The target was a bacterial corrinoid adenosyltransferase.

Target sequence: MVYTKTGDGGTTSLVGGKRVSKCDPRVEAYGTVDELNSHVGLLAEYANAVDTAIYTQMKSIQDDLFTIQTLLATEDEALYAKMPQVSEDDIKKLEQWIDTTEASLPKLRSFVTAGGSVAGAQAHVARCVCRRAERRVVEMSQQCPVEAVLMQYLNRLSDYLFVISRKLVVAEGKTETFKKI

Starting binder: GKPNYSDDELKMATRWMAILFKKNGKDPDALKAWYEEFAQDEDYKELVEDAYKQFKKEYEENQ

This is the structural model for those sequences.
Amino acid sequence: MVYTKTGDGGTTSLVGGKRVSKCDPRVEAYGTVDELNSHVGLLAEYANAVDTAIYTQMKSIQDDLFTIQTLLATEDEALYAKMPQVSEDDIKKLEQWIDTTEASLPKLRSFVTAGGSVAGAQAHVARCVCRRAERRVVEMSQQCPVEAVLMQYLNRLSDYLFVISRKLVVAEGKTETFKKI
Amino acid sequence: GKPNYSDDELKMATRWMAILFKKNGKDPDALKAWYEEFAQDEDYKELVEDAYKQFKKEYEENQ
């Protein structure tokens, strides 16, 4: 059944079944990461028409974001320890993709001024949501234990989304120039 | 009977299986070892056993 009415009174369940307020900072944190994950999913579909390697990276990022949101939603330490985890290797993967992408960009100034594309604009929306997700996780961390690696991942992901926004604009500019022939 | 988990919990745990499988180089023995250790917890046994079956079904259908 798609609805149960158990949330109609302003509460929701954590992973493991504990009921909390929908206004709980933990709920705000993982809800915002879930929103970010949806924006990355939409961005991936735009990116697939432009660059398949970026699409593949974004699917990997969606797995990481799902892991983050489920870890944030889990209070029980024993259950938390059994779940998929985020590590420094996941952050290094983002850093490698940032570095590779920046190396492939021509002169930064000229392509930043080439104007926005739908894919590039969506990447900026995702970046803004990513920055908000990080703030909500930091707010949660003032009341609940949160692993530093989760906040570090979101911080790096906003850098990735910035670089990708530039790459998508550049790639669409080349595509538009080709189509004008 | 009714399982001791929700449909949403099953979807989540099935996706955990997919994530772990990919991260472990698509090694089926590593995934099986993980789920069997997890299944020793009676509170989650039914969930993880059903999630493992669901993941295998979906993976085989997409080969």
């Amino acid at each position: 059944m798609v609805y149960t009415k158990t949330g109609d009174g302003g509460t929701t369940s954590l992973v493991g079944g504990k009921r909390v307020s929908k206004c709980d900072p933990r709920v705000e944190a993982y809800g915002t990461v879930d929103e970010l994950n949806s924006h990355v999913g939409l961005l991936a579909e735009y990116a697939n028409a432009v660059d398949t390697a970026i699409y593949t990276q974004m699917k990997s990022i969606q797995d990481d974001l799902f892991t983050i949101q489920t870890l944030l939603a889990t209070e029980d330490e024993a259950l938390y320890a059994k779940m998929p985890q985020v590590s420094e290797d996941d952050i290094k993967k983002l850093e490698q993709w940032i570095d590779t992408t920046e190396a492939s960009l021509p002169k930064l100034r000229s392509f930043v001024t080439a104007g926005g594309s739908v894919a590039g604009a969506q990447a900026h929306v995702a970046r803004c949501v990513c920055r908000r997700a990080e703030r909500r996780v930091v707010e949660m961390s003032q009341q609940c234990p949160v692993e530093a690696v989760l906040m570090q991942y979101l911080n790096r992901l906003s850098d990735y989304l910035f670089v990708i926004s530039r790459k998508l604009v550049v790639a669409e500019g080349k595509t538009e120039t080709f189509k004008k022939i | 009977g009714k399982p001791n988990y929700s449909d949403d919990e099953l979807k989540m745990a099935t996706r955990w299986m997919a994530i772990l499988f990919k991260k472990n180089g698509k090694d089926p023995d590593a995934l099986k070892a993980w789920y069997e250790e997890f299944a020793q917890d009676e509170d989650y046994k039914e969930l993880v056993e059903d999630a493992y079956k669901q993941f295998k079904k979906e993976y085989e259908e997409n080969q």

All structures and effects described here were computed, and none was measured by experiment.

## Mutant 1: I19L and K22I

For I19L with K22I, the predicted binding verdict was strongly unfavorable. In the starting binder's first helix, I19 lay against target D63 and F66, while K22 formed a salt bridge with D63. The mutant could not be placed reliably on the target. Losing the positive charge was a plausible cause, though the different branching of leucine may also have mattered. The starting design remained the incumbent.

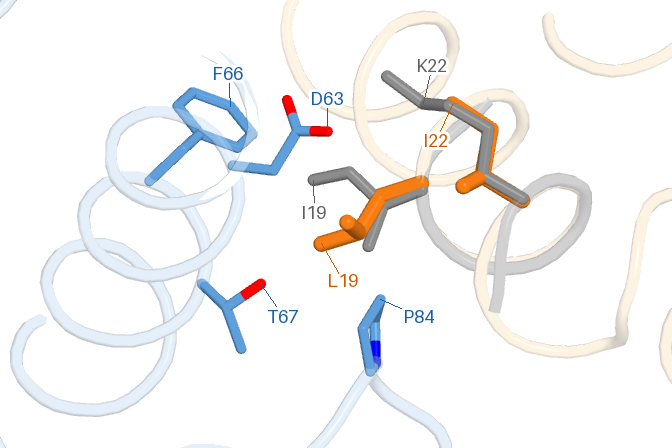
I19L and K22I are laid onto the earlier pose near target D63, F66 and P84, with old side chains gray, new ones orange and target residues blue. The close-ups each come from a single predicted structure, whose polar contacts are dashed; the text goes by what most predictions agree on, which may be fewer bonds.

## Mutant 2: D7N and D41S

The sequence containing D7N and D41S was predicted to bind far more loosely and was dropped. Binder D7, in the first helix, had only grazed target M1, whereas loop residue D41 had formed a salt bridge with target K82. No dependable binding mode emerged. The lost charge at position 41 seemed the likelier cause, but the swaps were not separated.

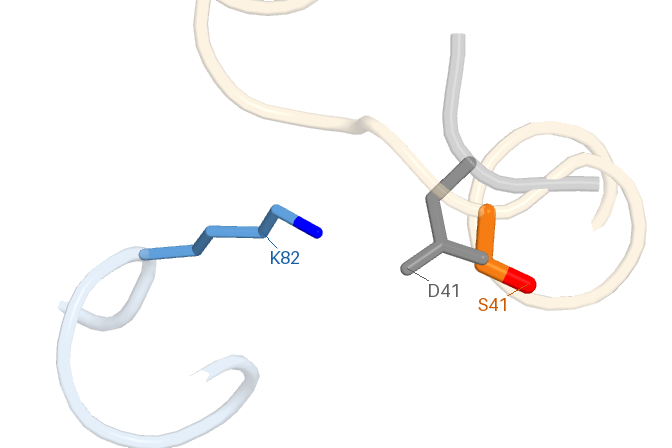
D41S is laid onto the earlier pose beside target K82.

## Mutant 3: K22R

With K22R introduced, the predicted affinity of the binder for the target rose. Arginine kept the salt bridge from the first helix to target D63, and binder W16 gained a contact with target F66. The longer side chain, whose flat guanidinium group pairs well with a carboxylate, may have let the helix settle more favorably. This mutant became the incumbent.

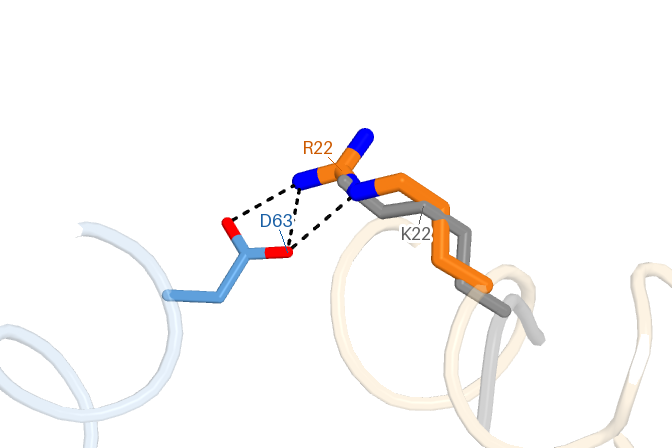
K22R is shown with target D63.

## Mutant 4: R22P and F38Y

The mutant carrying R22P and F38Y was computed to be highly detrimental to binding and was discarded. Binder R22 had paired with target D63, and F38, in the second helix, had rested against target L79 and K82. The mutant's position on the target was uncertain. Proline removed the charge and probably strained the first helix, which left the effect of the tyrosine unknown.

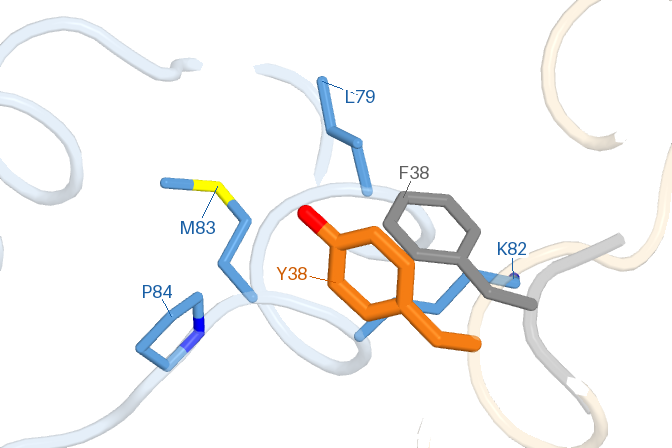
F38Y is overlaid on the earlier pose among target L79, K82, M83 and P84.

## Mutant 5: D41W and Y44L

D41W with Y44L was classed, by prediction, as strongly affinity-reducing. In the incumbent, loop residue D41 had both touched target K82 and paired with its charge, while Y44 had leaned on target L79. No trustworthy complex was obtained. Replacing an acid with a bulky ring, or a tyrosine with a shorter side chain, could each have unseated the loop. The incumbent stood.

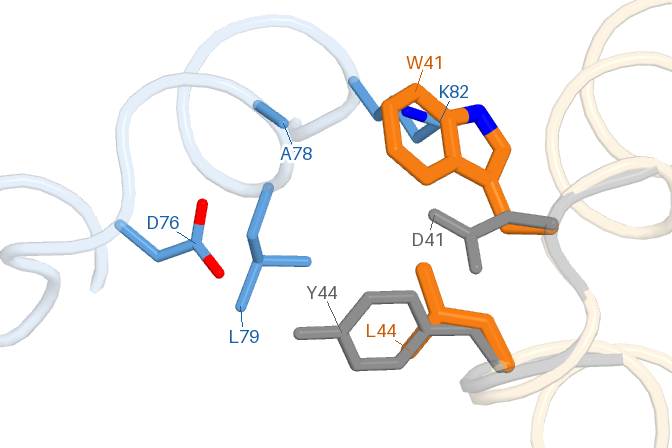
D41W and Y44L are overlaid on the earlier pose near target D76, L79 and K82.

## Mutant 6: R22Y and F38Y

For R22Y with F38Y, the computed binding verdict was strongly unfavorable, and neither swap was kept. No convincing arrangement replaced the contacts of binder R22 with target D63 and of binder F38 with target L79 and K82. Tyrosine suits a helix much better than proline does, so backbone strain was an unlikely explanation here. The missing charge and the added hydroxyl at position 38, both shared with mutant 4, remained suspects.

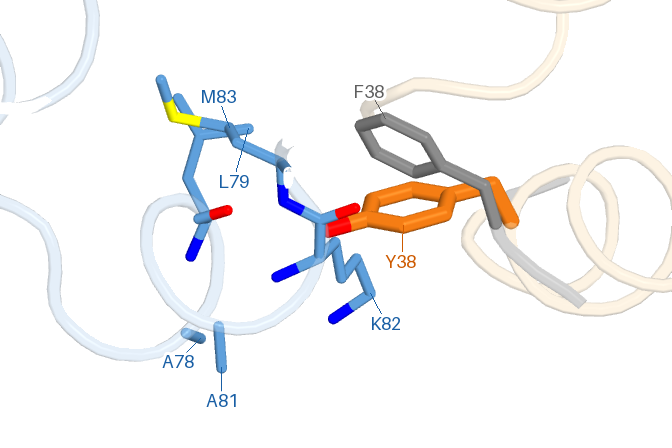
F38Y is laid onto the earlier pose near target A78, L79, K82 and M83.

## Mutant 7: E42P

The sequence containing E42P was predicted to bind with essentially unchanged tightness. Neither glutamate nor proline at this loop position made lasting contact with the target, and a new contact between binder W16 and target T70 brought no clear advantage. The loop apparently accommodated proline's restricted backbone, but the swap was not carried forward.

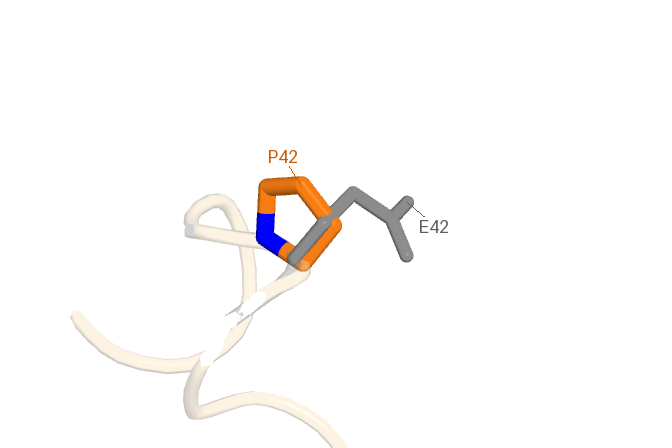
E42P is shown with the old binder laid onto the new pose and no target residue near enough to draw.

## Mutant 8: R15F and W16G

With R15F and W16G introduced, the modelled affinity fell sharply. In the binder's first helix, R15 had lain against target F66, and W16 had spanned target F66, M83 and P84. The mutant found no well-defined place on the target. Glycine removed a broad nonpolar surface and probably weakened the helix, although the phenylalanine may have done harm too. The incumbent was retained.

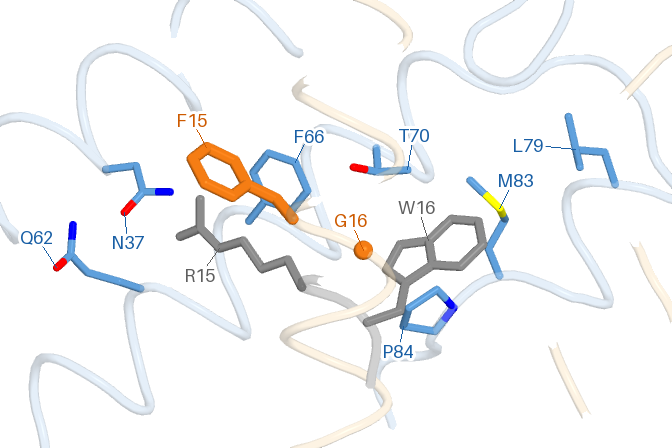
R15F and W16G are shown with target residues including F66, T70, M83 and P84.

## Mutant 9: R15V

The R15V mutant was computed to be detrimental to binding and was set aside. The binder's new valine still touched target F66, and binder Y44 gained a hydrogen bond to target D76, so the contacts alone did not explain the decline. A short, branched residue may have covered the ring less well than the long, flexible arginine, and valine is also less favorable in a helix.

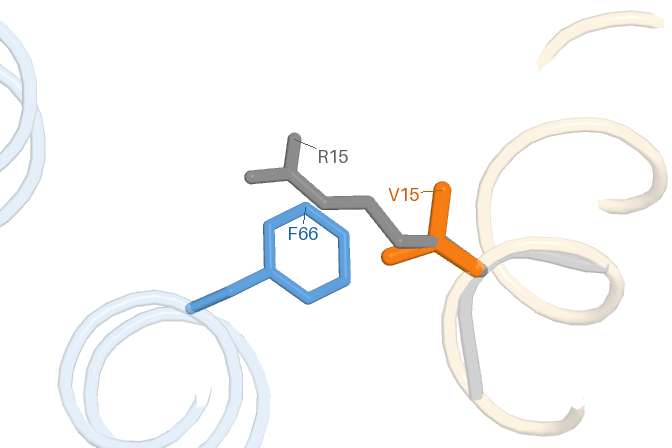
R15V is shown beside target F66, with the old binder laid onto the new pose.

## Mutant 10: I19W and D41N

The prediction classed I19W with D41N as strongly affinity-reducing, leaving the incumbent in place. Binder I19 had fitted against target D63 and F66, and binder D41 had paired with target K82. The mutant's binding geometry was unresolved. Tryptophan may have been too large for the space, and asparagine could not supply a salt bridge, but their shares of the loss were unknown.

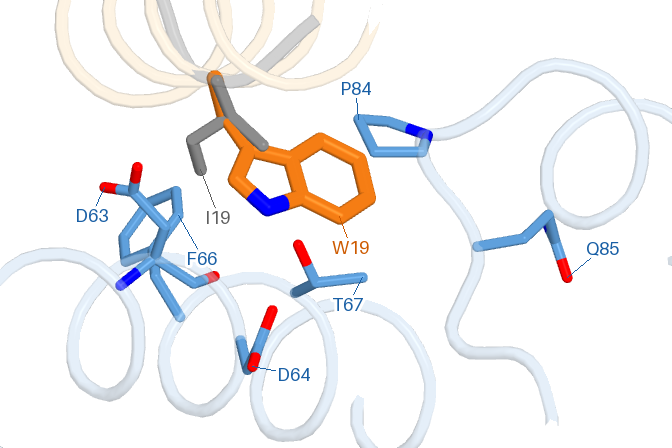
I19W is overlaid on the earlier pose near target D63, F66, T67 and P84.

## Mutant 11: M12I and Y44F

For M12I with Y44F, the predicted binding verdict was neutral. In the binder's first helix, M12 had reached target F66 and T70. Isoleucine reached only F66, while binder W16 picked up T70, perhaps in compensation. In the binder's loop, F44 preserved the contact with target L79, suggesting that the tyrosine hydroxyl was dispensable. Neither swap was adopted.

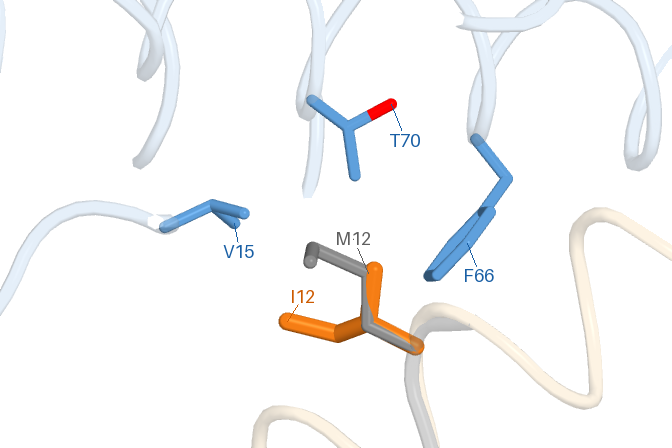
M12I is shown near target V15, F66 and T70, with the old binder laid onto the new pose.

## Mutant 12: R15Y and D41E

The sequence containing R15Y and D41E was modelled as binding much more loosely and was rejected. Binder Y15 still met target F66, and binder E41 retained both the packing and the salt bridge with target K82. Target T70 exchanged binder M12 for W16, and binder K23 gained a salt bridge to target D64. Little in these contacts accounted for so large a loss.

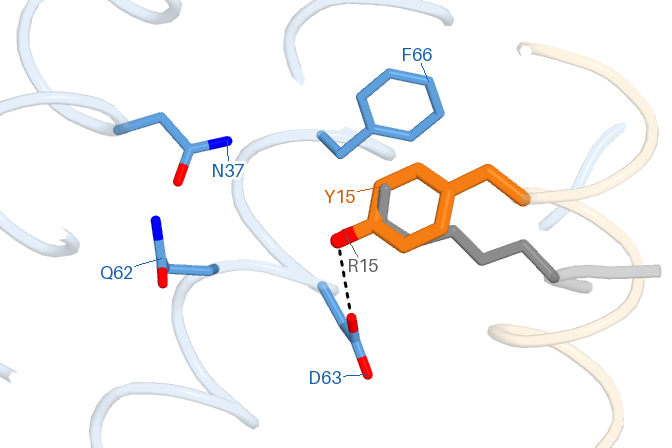
R15Y is shown among target N37, Q62, D63 and F66.

## Mutant 13: R15Y

With R15Y introduced alone, the predicted affinity fell steeply. Tyrosine kept the contact that arginine had made with target F66, but binder W16 lost its own hold on that ring. This swap was therefore sufficient for a large loss without D41E. Together with the valine result, it suggested that merely touching F66 was not enough, and that arginine's flexibility or charge mattered. The incumbent kept R15.

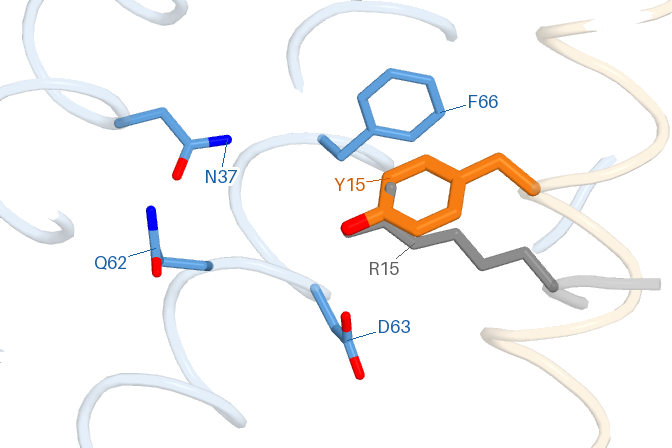
The single swap R15Y is shown with target N37, Q62, D63 and F66.

## Mutant 14: M12S and K23N

The mutant combining M12S and K23N was predicted to be severely detrimental to binding and was not kept. Binder M12 had covered target F66 and T70. Farther along the same helix, K23 had formed a hydrogen bond to the backbone of target Q85 and a salt bridge with target D90. No reliable complex emerged, plausibly because these short, neutral residues offered neither methionine's nonpolar surface nor lysine's reach and charge.

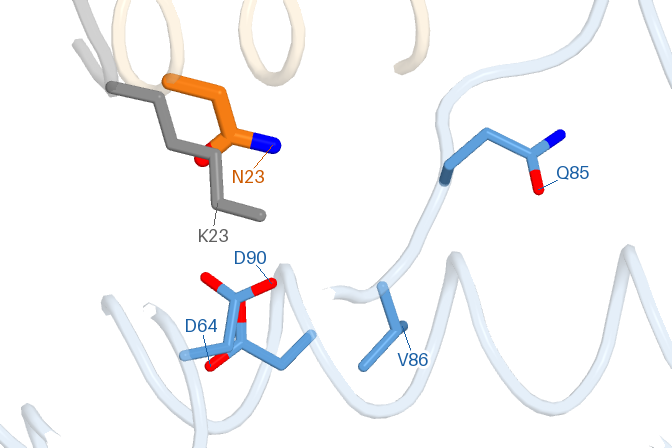
K23N is shown near target D64, Q85, V86 and D90.

## Mutant 15: L20N and D41E

L20N with D41E was classed computationally as strongly affinity-reducing. In the binder's first helix, L20 had rested on target P84, a contact that asparagine failed to maintain. Binder E41 still touched target K82 but this time lacked the salt bridge. Binder W16 traded target F66 for L79, and new links from binder K23 to target D64 and from binder W34 to target P84 did not rescue the design. Either swap could have contributed, and the incumbent stayed.

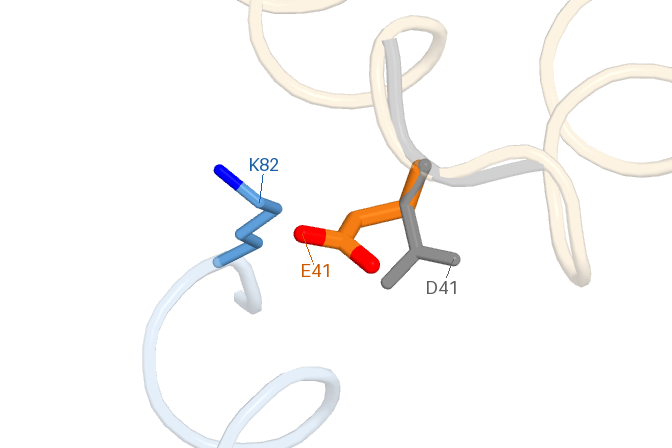
D41E is shown beside target K82, with the old binder laid onto the new pose.

## Mutant 16: F38S and D41F

For F38S with D41F, the modelled binding verdict was strongly unfavorable. Binder F38 had engaged target L79 and K82, whereas serine only brushed K82. Binder F41 lay against that lysine but could not pair with its charge. Binder W16, K23 and Y44 gained contacts with target L79, D64 and D76, respectively, which apparently could not offset those losses. The mutant was discarded.

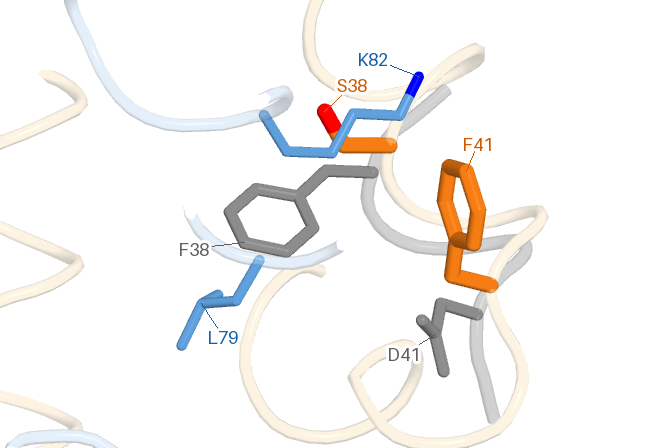
F38S and D41F are shown with target L79 and K82.

## Mutant 17: K2E

The sequence containing K2E was expected to bind about as tightly as the incumbent. This position lay in a loop at the binder's amino terminus, where neither residue engaged the target consistently. Reversing a charge away from the interface seemed to matter little, and the swap was not retained.

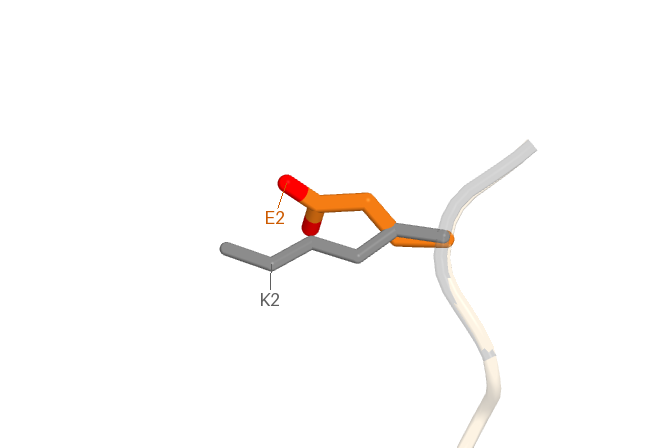
K2E is shown with the old binder laid onto the new pose and no target residue within drawing distance.

## Mutant 18: K11A and L20V

With K11A and L20V introduced, the computed affinity rose. Both lay in the binder's first helix, where position 11 had no persistent target partner before or after, and V20 kept leucine's contact with target P84. Binder K23 gained a salt bridge to target D64, while binder W34 gave up a hydrogen bond to the backbone of target K82 and settled against P84. The smaller valine may have allowed a closer fit, and alanine may have steadied the helix, but neither was tested alone. Both new contacts had also appeared in mutant 15, so they did not guarantee a gain. This mutant became the incumbent.

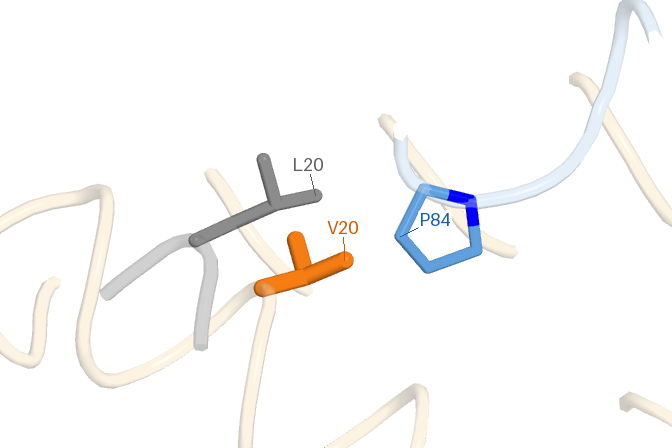
L20V is shown beside target P84.

## What the predictions favored

The best design carried K11A, L20V and K22R. Its interface was modelled with confidence, and it was predicted to bind far better than the starting design.

Final binder: GKPNYSDDELAMATRWMAIVFRKNGKDPDALKAWYEEFAQDEDYKELVEDAYKQFKKEYEENQ

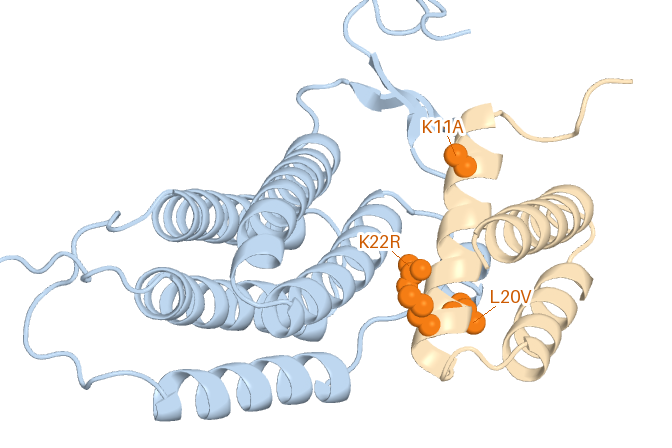
The whole final complex is shown with the target pale blue, the binder pale orange and the side chains changed by K11A, L20V and K22R as orange spheres.

The predictions favored a binder that covered the target's nonpolar side chains and paired with the charges beside them. Binder M12, R15, W16 and I19 gathered around target F66, with W16 extending to target M83 and P84. Binder V20 and W34 also met P84, and the rings of binder F38 and Y44 covered target L79. Position 15 did best with arginine, since valine and tyrosine each lowered predicted affinity even while touching F66. At position 20, a compact nonpolar residue accompanied a gain and a polar one a loss. Isoleucine at 12 and phenylalanine at 44 were tolerated together.

Among the charged binder positions, the predictions preferred arginine to lysine at 22, facing target D63. The best design also kept lysine at 23, reaching target D64, D90 and the Q85 backbone, and aspartate at 41, facing target K82. The swaps tried at binder positions 2 and 42, away from the interface, made little difference.

The predictions argued against removing those interface charges, shrinking M12, W16 or F38 to very small residues, reshaping I19, adding a hydroxyl to F38 or lengthening D41 to glutamate. Each of those warnings came from paired swaps, so the firmest single-residue lessons were the predicted preferences for arginine at binder positions 15 and 22.